Designing a minibinder against a Nocardia DUF1508 domain-containing protein

How can a small helical protein grip a surface that is mostly polar? The site on this target, a DUF1508 domain-containing protein from Nocardia, consists of strands and loops rich in arginine and threonine, with a few nonpolar side chains among them. Polar groups already interact well with water, so a binder must compensate for the water it displaces.

Target sequence: MAETGANADDEPFGPVRPSDAVDGWELAGDGTRWWLVKAFGEARGLVKPTTRTTCAWRVEAADGRMLREVSARSVAEAKAAAEEWIRRTIG

Starting minibinder, 90 residues: VLKEIVEGINPDDEEVVDQVAEAAFGYLNYKTEGTDDQKIIEKVYSEIAKVIYDFAKETGIKDLYHLALWFSEETPDKEYYKERVGKALQ

Structure prediction before any mutation:
Amino acid sequence: MAETGANADDEPFGPVRPSDAVDGWELAGDGTRWWLVKAFGEARGLVKPTTRTTCAWRVEAADGRMLREVSARSVAEAKAAAEEWIRRTIG
Amino acid sequence: VLKEIVEGINPDDEEVVDQVAEAAFGYLNYKTEGTDDQKIIEKVYSEIAKVIYDFAKETGIKDLYHLALWFSEETPDKEYYKERVGKALQ
């Protein structure tokens, strides 16, 4: 039986949820902590939890090097900011 | 310096974690701007992790421990912080 309705002490860490894996963002994680990944050509965008309620977006080069990483107060804000930064900076 | 950034933050402020996060990511981007040297980036992450961890210990704020873990994951000291934060959060 899936325990999806029991959110008390077993809630995943941070604000990222499986339902956020839309618009090309793919879900990663292990059920206790989720994050999102999206390919942007050779670069990669991530949205990962930083606290129980906040997250950060990160853009990595093809070799995994961090290019930019900024906090966000919501997953939607993080996605939008990452996509805008990538569009302006690496095309 | 990085310590000055956290020292200017009131630990009793309801937004203390957000303020620390903004300062930490601002510092990260400032110190790594224009570099593609992974060792420099890793060193900056290590500096931030230490400062936030020390502040978390001083204040007892759980989300600061989580934030320190975040910055430690890109450093050689990842397991050191995982163990210490894990015990502190028990």
């Amino acid at each position: 039986m899936a325990e999806t309705g029991a959110n008390a002490d077993d809630e995943p860490f941070g604000p990222v949820r499986p339902s956020d894996a839309v618009d090309g963002w793919e879900l990663a994680g292990d059920g206790t902590r989720w994050w999102l990944v999206k390919a942007f050509g050779e670069a990669r965008g991530l949205v990962k939890p930083t606290t129980r309620t906040t997250c950060a977006w990160r853009v990595e080069a093809a070799d995994g090097r961090m290019l930019r990483e900024v906090s966000a107060r919501s997953v939607a804000e993080a996605k939008a900011a990452a996509e805008e930064w990538i569009r302006r900076t690496i095309g | 310096v990085l310590k000055e950034i956290v020292e200017g933050i009131n630990p009793d402020d309801e937004e203390v974690v957000d303020q620390v996060a903004e300062a930490a990511f601002g510092y990260l981007n400032y110190k790594t701007e224009g570099t593609d040297d992974q060792k420099i980036i890793e060193k900056v992450y290590s500096e931030i992790a230490k400062v936030i961890y020390d502040f978390a210990k001083e204040t007892g704020i759980k989300d600061l421990y989580h934030l320190a873990l975040w910055f430690s994951e890109e450093t050689p000291d990842k397991e050191y912080y995982k163990e210490r934060v894990g015990k502190a959060l028990q």

All structures here are computed, and every statement about binding rests on a prediction rather than a measurement. Each mutant is made from and compared with the baseline, the best design so far, which at first is the starting design.

Binder Phe25, in helix 2, lies against the target's strand residues Ala56, Glu69, Val70 and Ser71. What follows from changing Phe25 to Asn?

Result: A large predicted loss. The mutant cannot be placed on the target with confidence. A small polar amide probably cannot replace the broad contact of the ring.

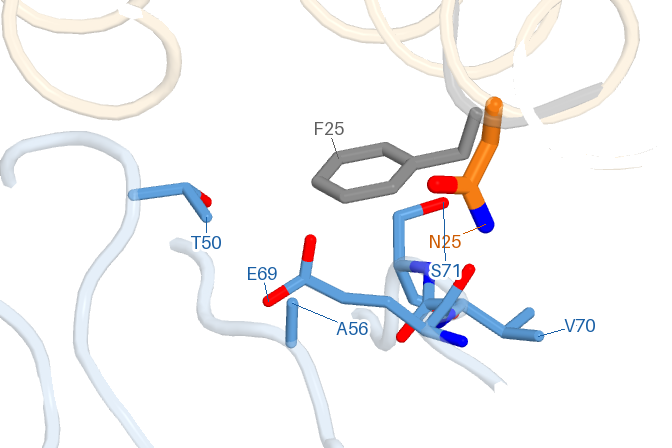
Phe25 to Asn, laid onto the baseline's pose, with the old side chain gray, the new one orange, and target Thr50, Ala56, Glu69, Val70 and Ser71 blue. Dashes in these pictures mark polar contacts in a single prediction; the text counts only contacts that most of the models share.

Binder Tyr45, in helix 3, forms hydrogen bonds with target Arg58 and Glu69. How does Tyr45 to Met fare?

Result: The mutant is a far poorer predicted binder, with no reliable docked arrangement. Methionine lacks both the hydroxyl and the rigid ring that positions it, and either loss could be responsible.

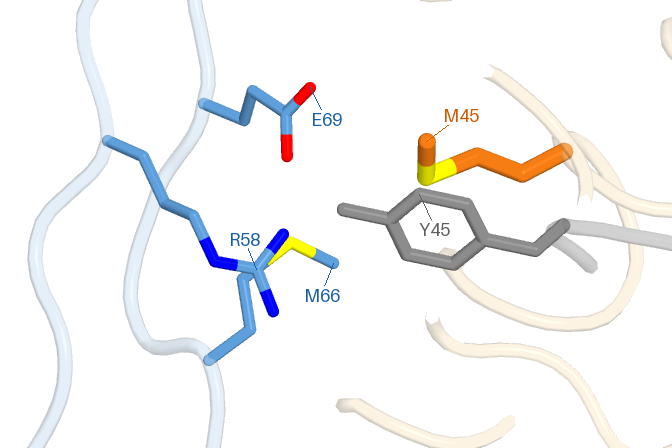
Tyr45 to Met, with target Arg58, Met66 and Glu69.

Binder Asp18, in helix 2, forms a salt bridge with target Arg73. What is the effect of Asp18 to Leu?

Result: Predicted binding is about the same, and the baseline stands. Leucine rests against Arg73 without pairing with its charge, which suggests that this salt bridge is replaceable.

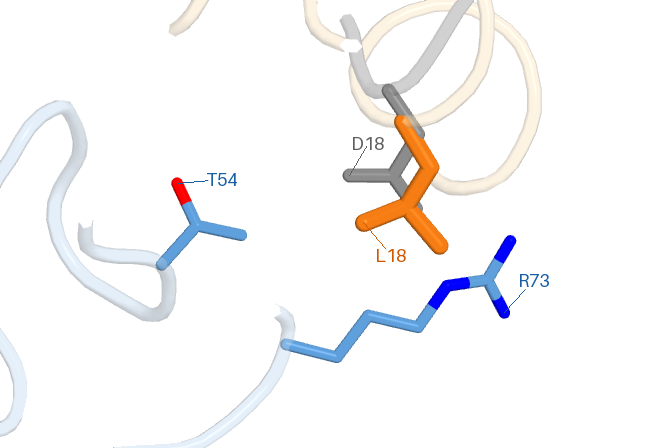
Asp18 to Leu, with target Thr54 and Arg73.

What does Phe25 to Val do, where the binder's ring covers target Ala56 and Glu69 through Ser71?

Result: This mutant is predicted to bind far more weakly, and its placement is uncertain. Valine is nonpolar but short and branched, so hydrophobic character alone seems insufficient.

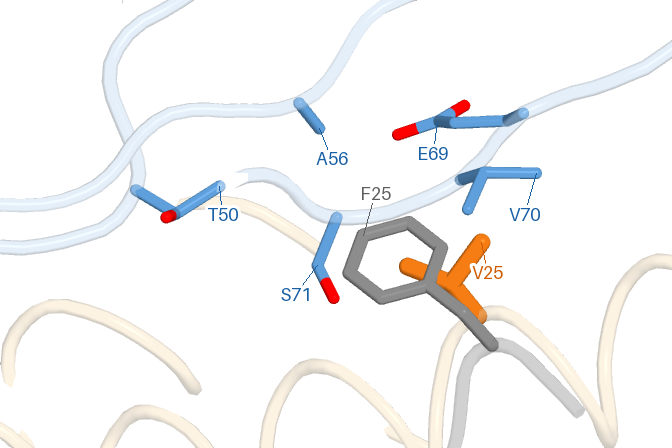
Phe25 to Val, with target Ala56, Glu69, Val70 and Ser71.

Methionine is longer than valine and more flexible. How does Phe25 to Met fare on the same target strands?

Result: It is expected to be a much weaker binder than the baseline. No dependable model of the complex emerges. A flexible chain probably cannot reproduce the flat, rigid face of phenylalanine.

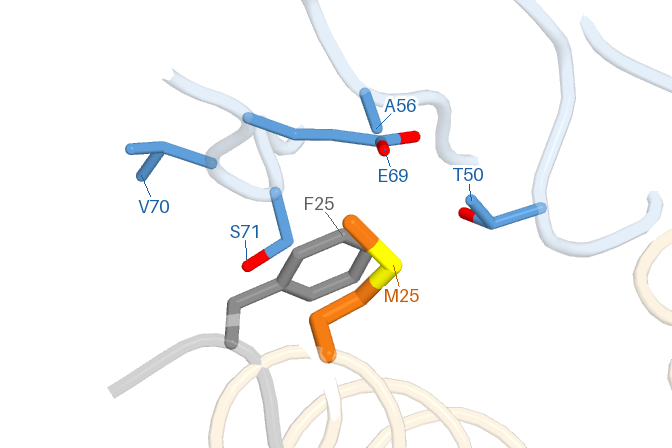
Phe25 to Met, with target Ala56, Glu69, Val70 and Ser71.

Phe25 to Ala leaves a methyl group where the binder's ring meets those strands. What is the outcome?

Result: A large predicted loss, again without a trustworthy binding geometry. Alanine suits a helix and is unlikely to clash, so the missing ring contact is the likely cause.

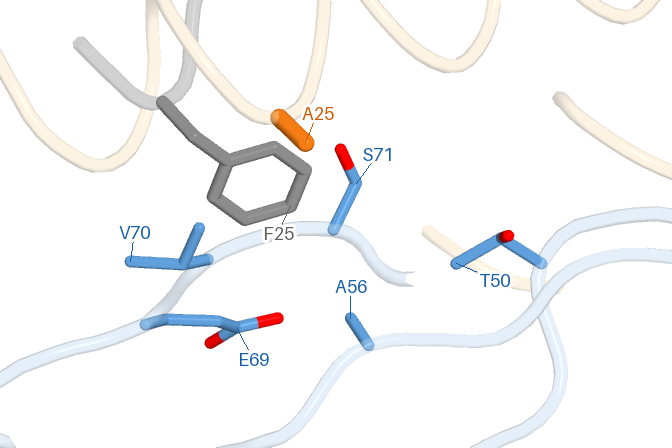
Phe25 to Ala, with target Ala56, Glu69, Val70 and Ser71.

The baseline still has Asp18 paired with target Arg73. What follows from Asp18 to Ala?

Result: The mutant is a better predicted binder and becomes the baseline. Ala18 sits against Arg73. Binder Val17 and Leu67 now contact target Thr51, and binder Asp63 contacts target Arg52, although binder Tyr45 loses its hydrogen bond to target Arg58. Alanine and leucine both favor helices more than aspartate does, yet only alanine helps, so its small size may let the binder settle more snugly.

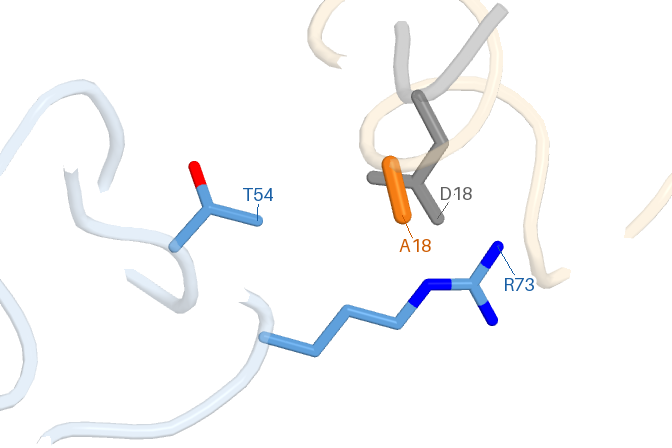
Asp18 to Ala, with target Thr54 and Arg73.

In this baseline, binder Phe25 touches target Thr50 as well as Ala56, Glu69, Val70 and Ser71. What does Phe25 to Ile do?

Result: The mutation is expected to reduce affinity greatly, and the binder finds no convincing position. Taken with the other replacements here, this points to a need for the size and flat shape of an aromatic ring.

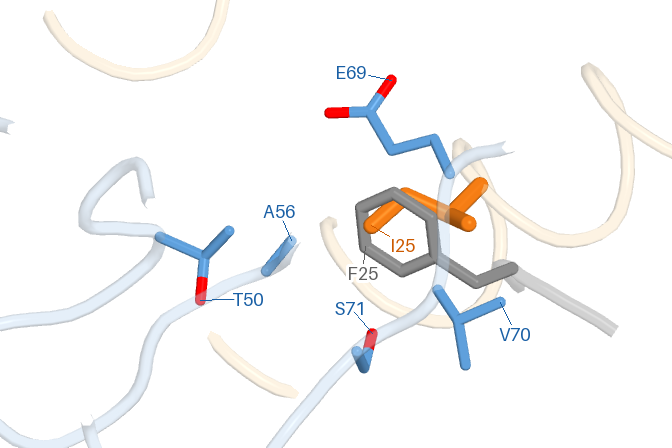
Phe25 to Ile, with target Thr50, Ala56, Glu69, Val70 and Ser71.

Binder Lys62, in helix 4, only grazes target Arg52. How does Lys62 to Leu compare?

Result: Predicted affinity is essentially unchanged, so lysine stays. Leucine makes no lasting target contact, and a salt bridge between binder Asp63 and target Arg52 disappears. Position 62 appears peripheral.

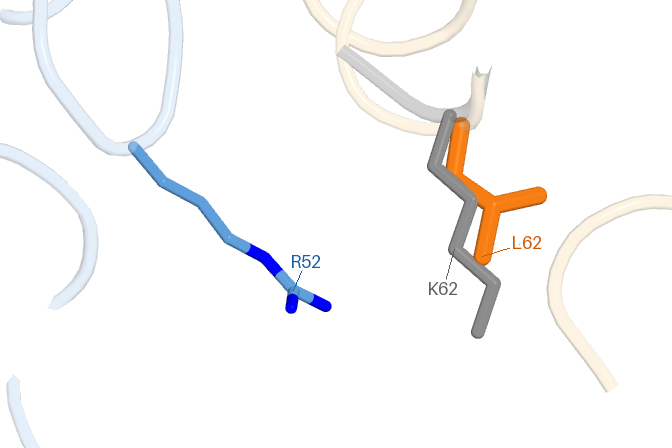
Lys62 to Leu, with target Arg52.

Binder Val1 lies in a loop at the start of the chain and has no persistent contact with the target. What is the effect of Val1 to Ser?

Result: A predicted gain, and Ser1 joins Ala18 in the baseline. Serine makes no persistent contact either, and the salt bridge from binder Asp63 to target Arg52 is lost. The contacts do not explain this improvement.

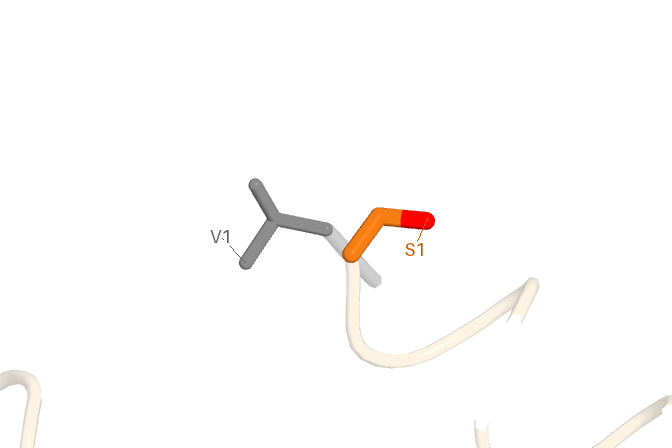
Val1 to Ser, with no target residue near enough to be drawn.

Binder Asp36, in the loop between helices 2 and 3, lightly brushes target Arg65 in this baseline. What comes of Asp36 to Glu?

Result: There is no appreciable change in predicted binding, and Asp36 remains. The longer side chain lies along Arg65 and forms a salt bridge with it. The attraction may be offset by the cost of shedding water and ordering flexible side chains.

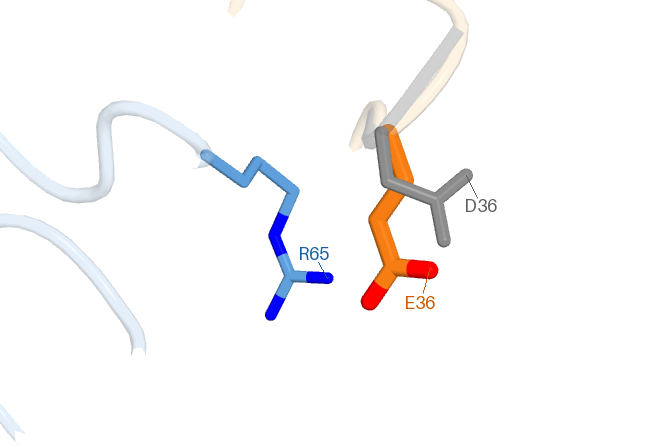
Asp36 to Glu, with target Arg65.

Binder Ala21, one turn of helix 2 from Phe25, makes glancing contact with target Ser71. How does Ala21 to Thr fare?

Result: The mutant is a far poorer predicted binder. Threonine still only skims Ser71, but contacts shift elsewhere. Binder Val17 leaves target Thr51, and target Arg73 loses both its contact with binder Ala18 and its salt bridge with binder Glu22. New interactions of binder Asn29, Asp63 and Trp70 with target Arg68, Arg52 and Ala56, respectively, do not compensate. The larger, branched side chain may disturb helix 2 or the way it sits.

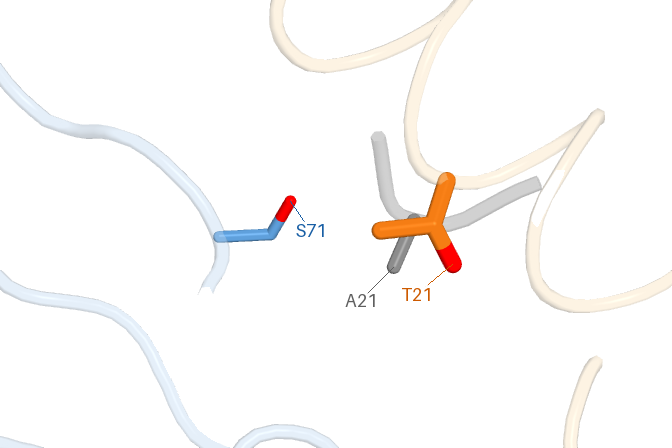
Ala21 to Thr, with target Ser71.

Binder Trp70, in helix 4, rests against target Lys48, Pro49, Thr50 and Glu69. What follows from Trp70 to Tyr?

Result: The mutant is predicted to bind far more tightly and becomes the baseline, keeping Ser1 and Ala18. Tyrosine gives up Pro49, retains the other contacts and adds a hydrogen bond to Glu69. Binder Asp63 also gains a hydrogen bond to target Thr51. A smaller ring tipped with a hydroxyl probably suits this polar patch, preserving packing while giving the glutamate a partner.

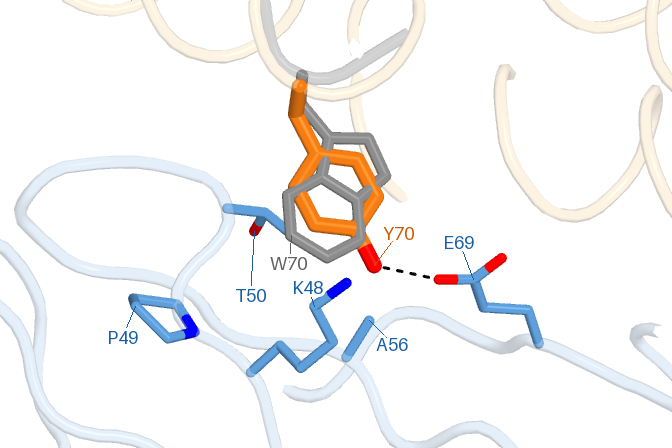
Trp70 to Tyr, with target Lys48, Pro49, Thr50, Ala56 and Glu69.

With Tyr70 in the binder, its loop residue Asp36 lies against target Arg65. What does Asp36 to Glu do in this setting?

Result: Predicted binding stays level, and the mutation is not kept. Glutamate contacts Arg65, this time without a salt bridge. Either acidic residue appears adequate.

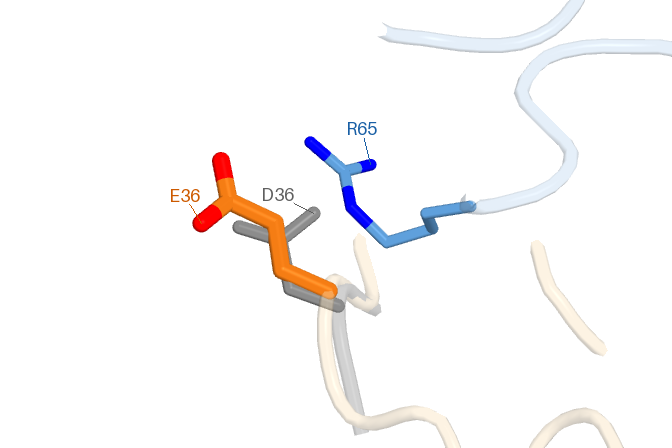
Asp36 to Glu, beside target Arg65.

Binder Leu67, in helix 4, is in contact with target Thr51. What is the outcome of Leu67 to Thr?

Result: The mutant is expected to be a weaker binder, so leucine stays. Threonine scarcely reaches target Thr50 and Thr51. Binder Asp63 loses its hydrogen bonds to target Thr51 and the Arg52 backbone, and binder Ala18 parts from target Arg73. Binder Glu73 gains salt bridges to target Arg33 and Lys48, but these do not make up the difference. Leucine's longer nonpolar side chain probably helps seat helix 4 on this target loop.

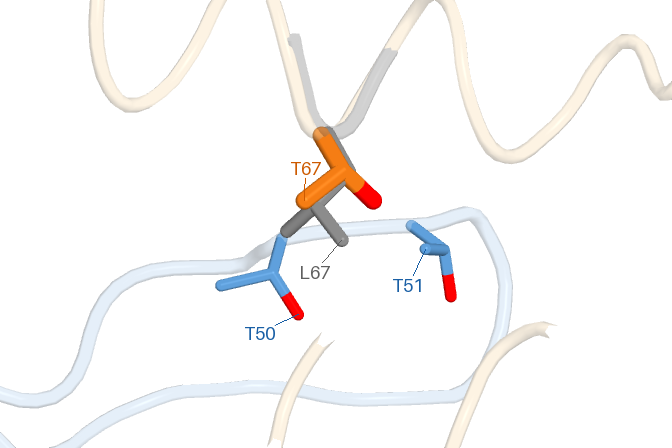
Leu67 to Thr, with target Thr50 and Thr51.

Binder Glu15, in the loop before helix 2, forms a salt bridge with target Arg73. How does Glu15 to Asp compare?

Result: Expected affinity is much the same, and Glu15 is retained. Aspartate lies against Arg73 and preserves the salt bridge, perhaps because the loop and the arginine can adjust to its shorter reach.

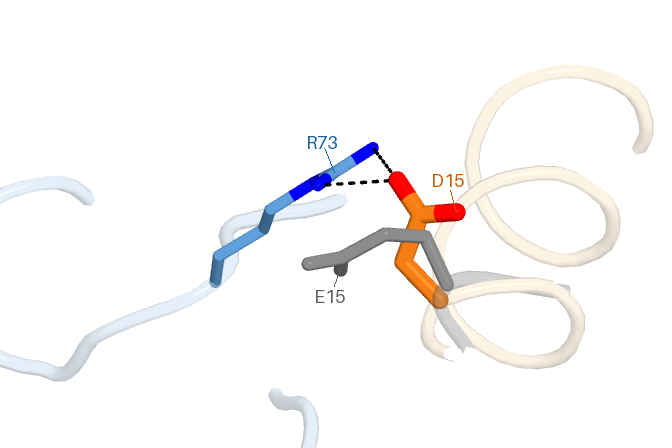
Glu15 to Asp, with target Arg73.

Binder Asn29, in helix 2, touches target Arg68 and forms a hydrogen bond with the backbone of target Glu69. What comes of Asn29 to Tyr?

Result: The mutant is a comparable predicted binder, and the baseline stands. Tyrosine keeps the Arg68 contact but loses the hydrogen bond. Contact between the ring and the arginine may balance that loss.

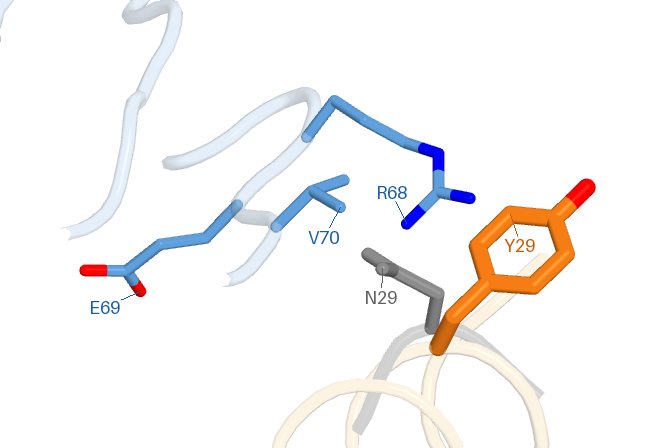
Asn29 to Tyr, with target Arg68, Glu69 and Val70.

The best design overall carries Val1 to Ser, Asp18 to Ala and Trp70 to Tyr. It is a far better predicted binder than the starting design, and its interface is modelled with confidence.

Final sequence: SLKEIVEGINPDDEEVVAQVAEAAFGYLNYKTEGTDDQKIIEKVYSEIAKVIYDFAKETGIKDLYHLALYFSEETPDKEYYKERVGKALQ

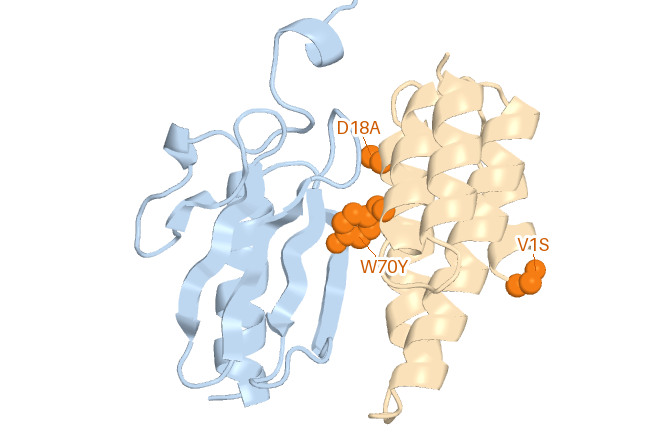
The whole final complex, with the target pale blue, the binder pale orange, and the side chains that differ from the start as orange spheres.

The predictions favor a binder that presents aromatic side chains around target Glu69. Binder Phe25 supplies a flat ring across the strands, Tyr45 forms hydrogen bonds with target Arg58 and Glu69, and position 70 does much better with tyrosine, which also bonds to Glu69, than with tryptophan. Around this core, they favor small alanines at binder positions 18 and 21, and leucine at 67 against target Thr51. Serine is preferred to valine at position 1, for no reason evident at the interface.

Near the target's outlying arginines, the predictions allow more freedom: aspartate or glutamate at binder positions 15 and 36, asparagine or tyrosine at 29, and lysine or leucine at 62. An extra salt bridge does not by itself promise higher predicted affinity. The changes to avoid, on these predictions, are removing the ring at 25, replacing Tyr45 with methionine, and putting threonine at 21 or 67.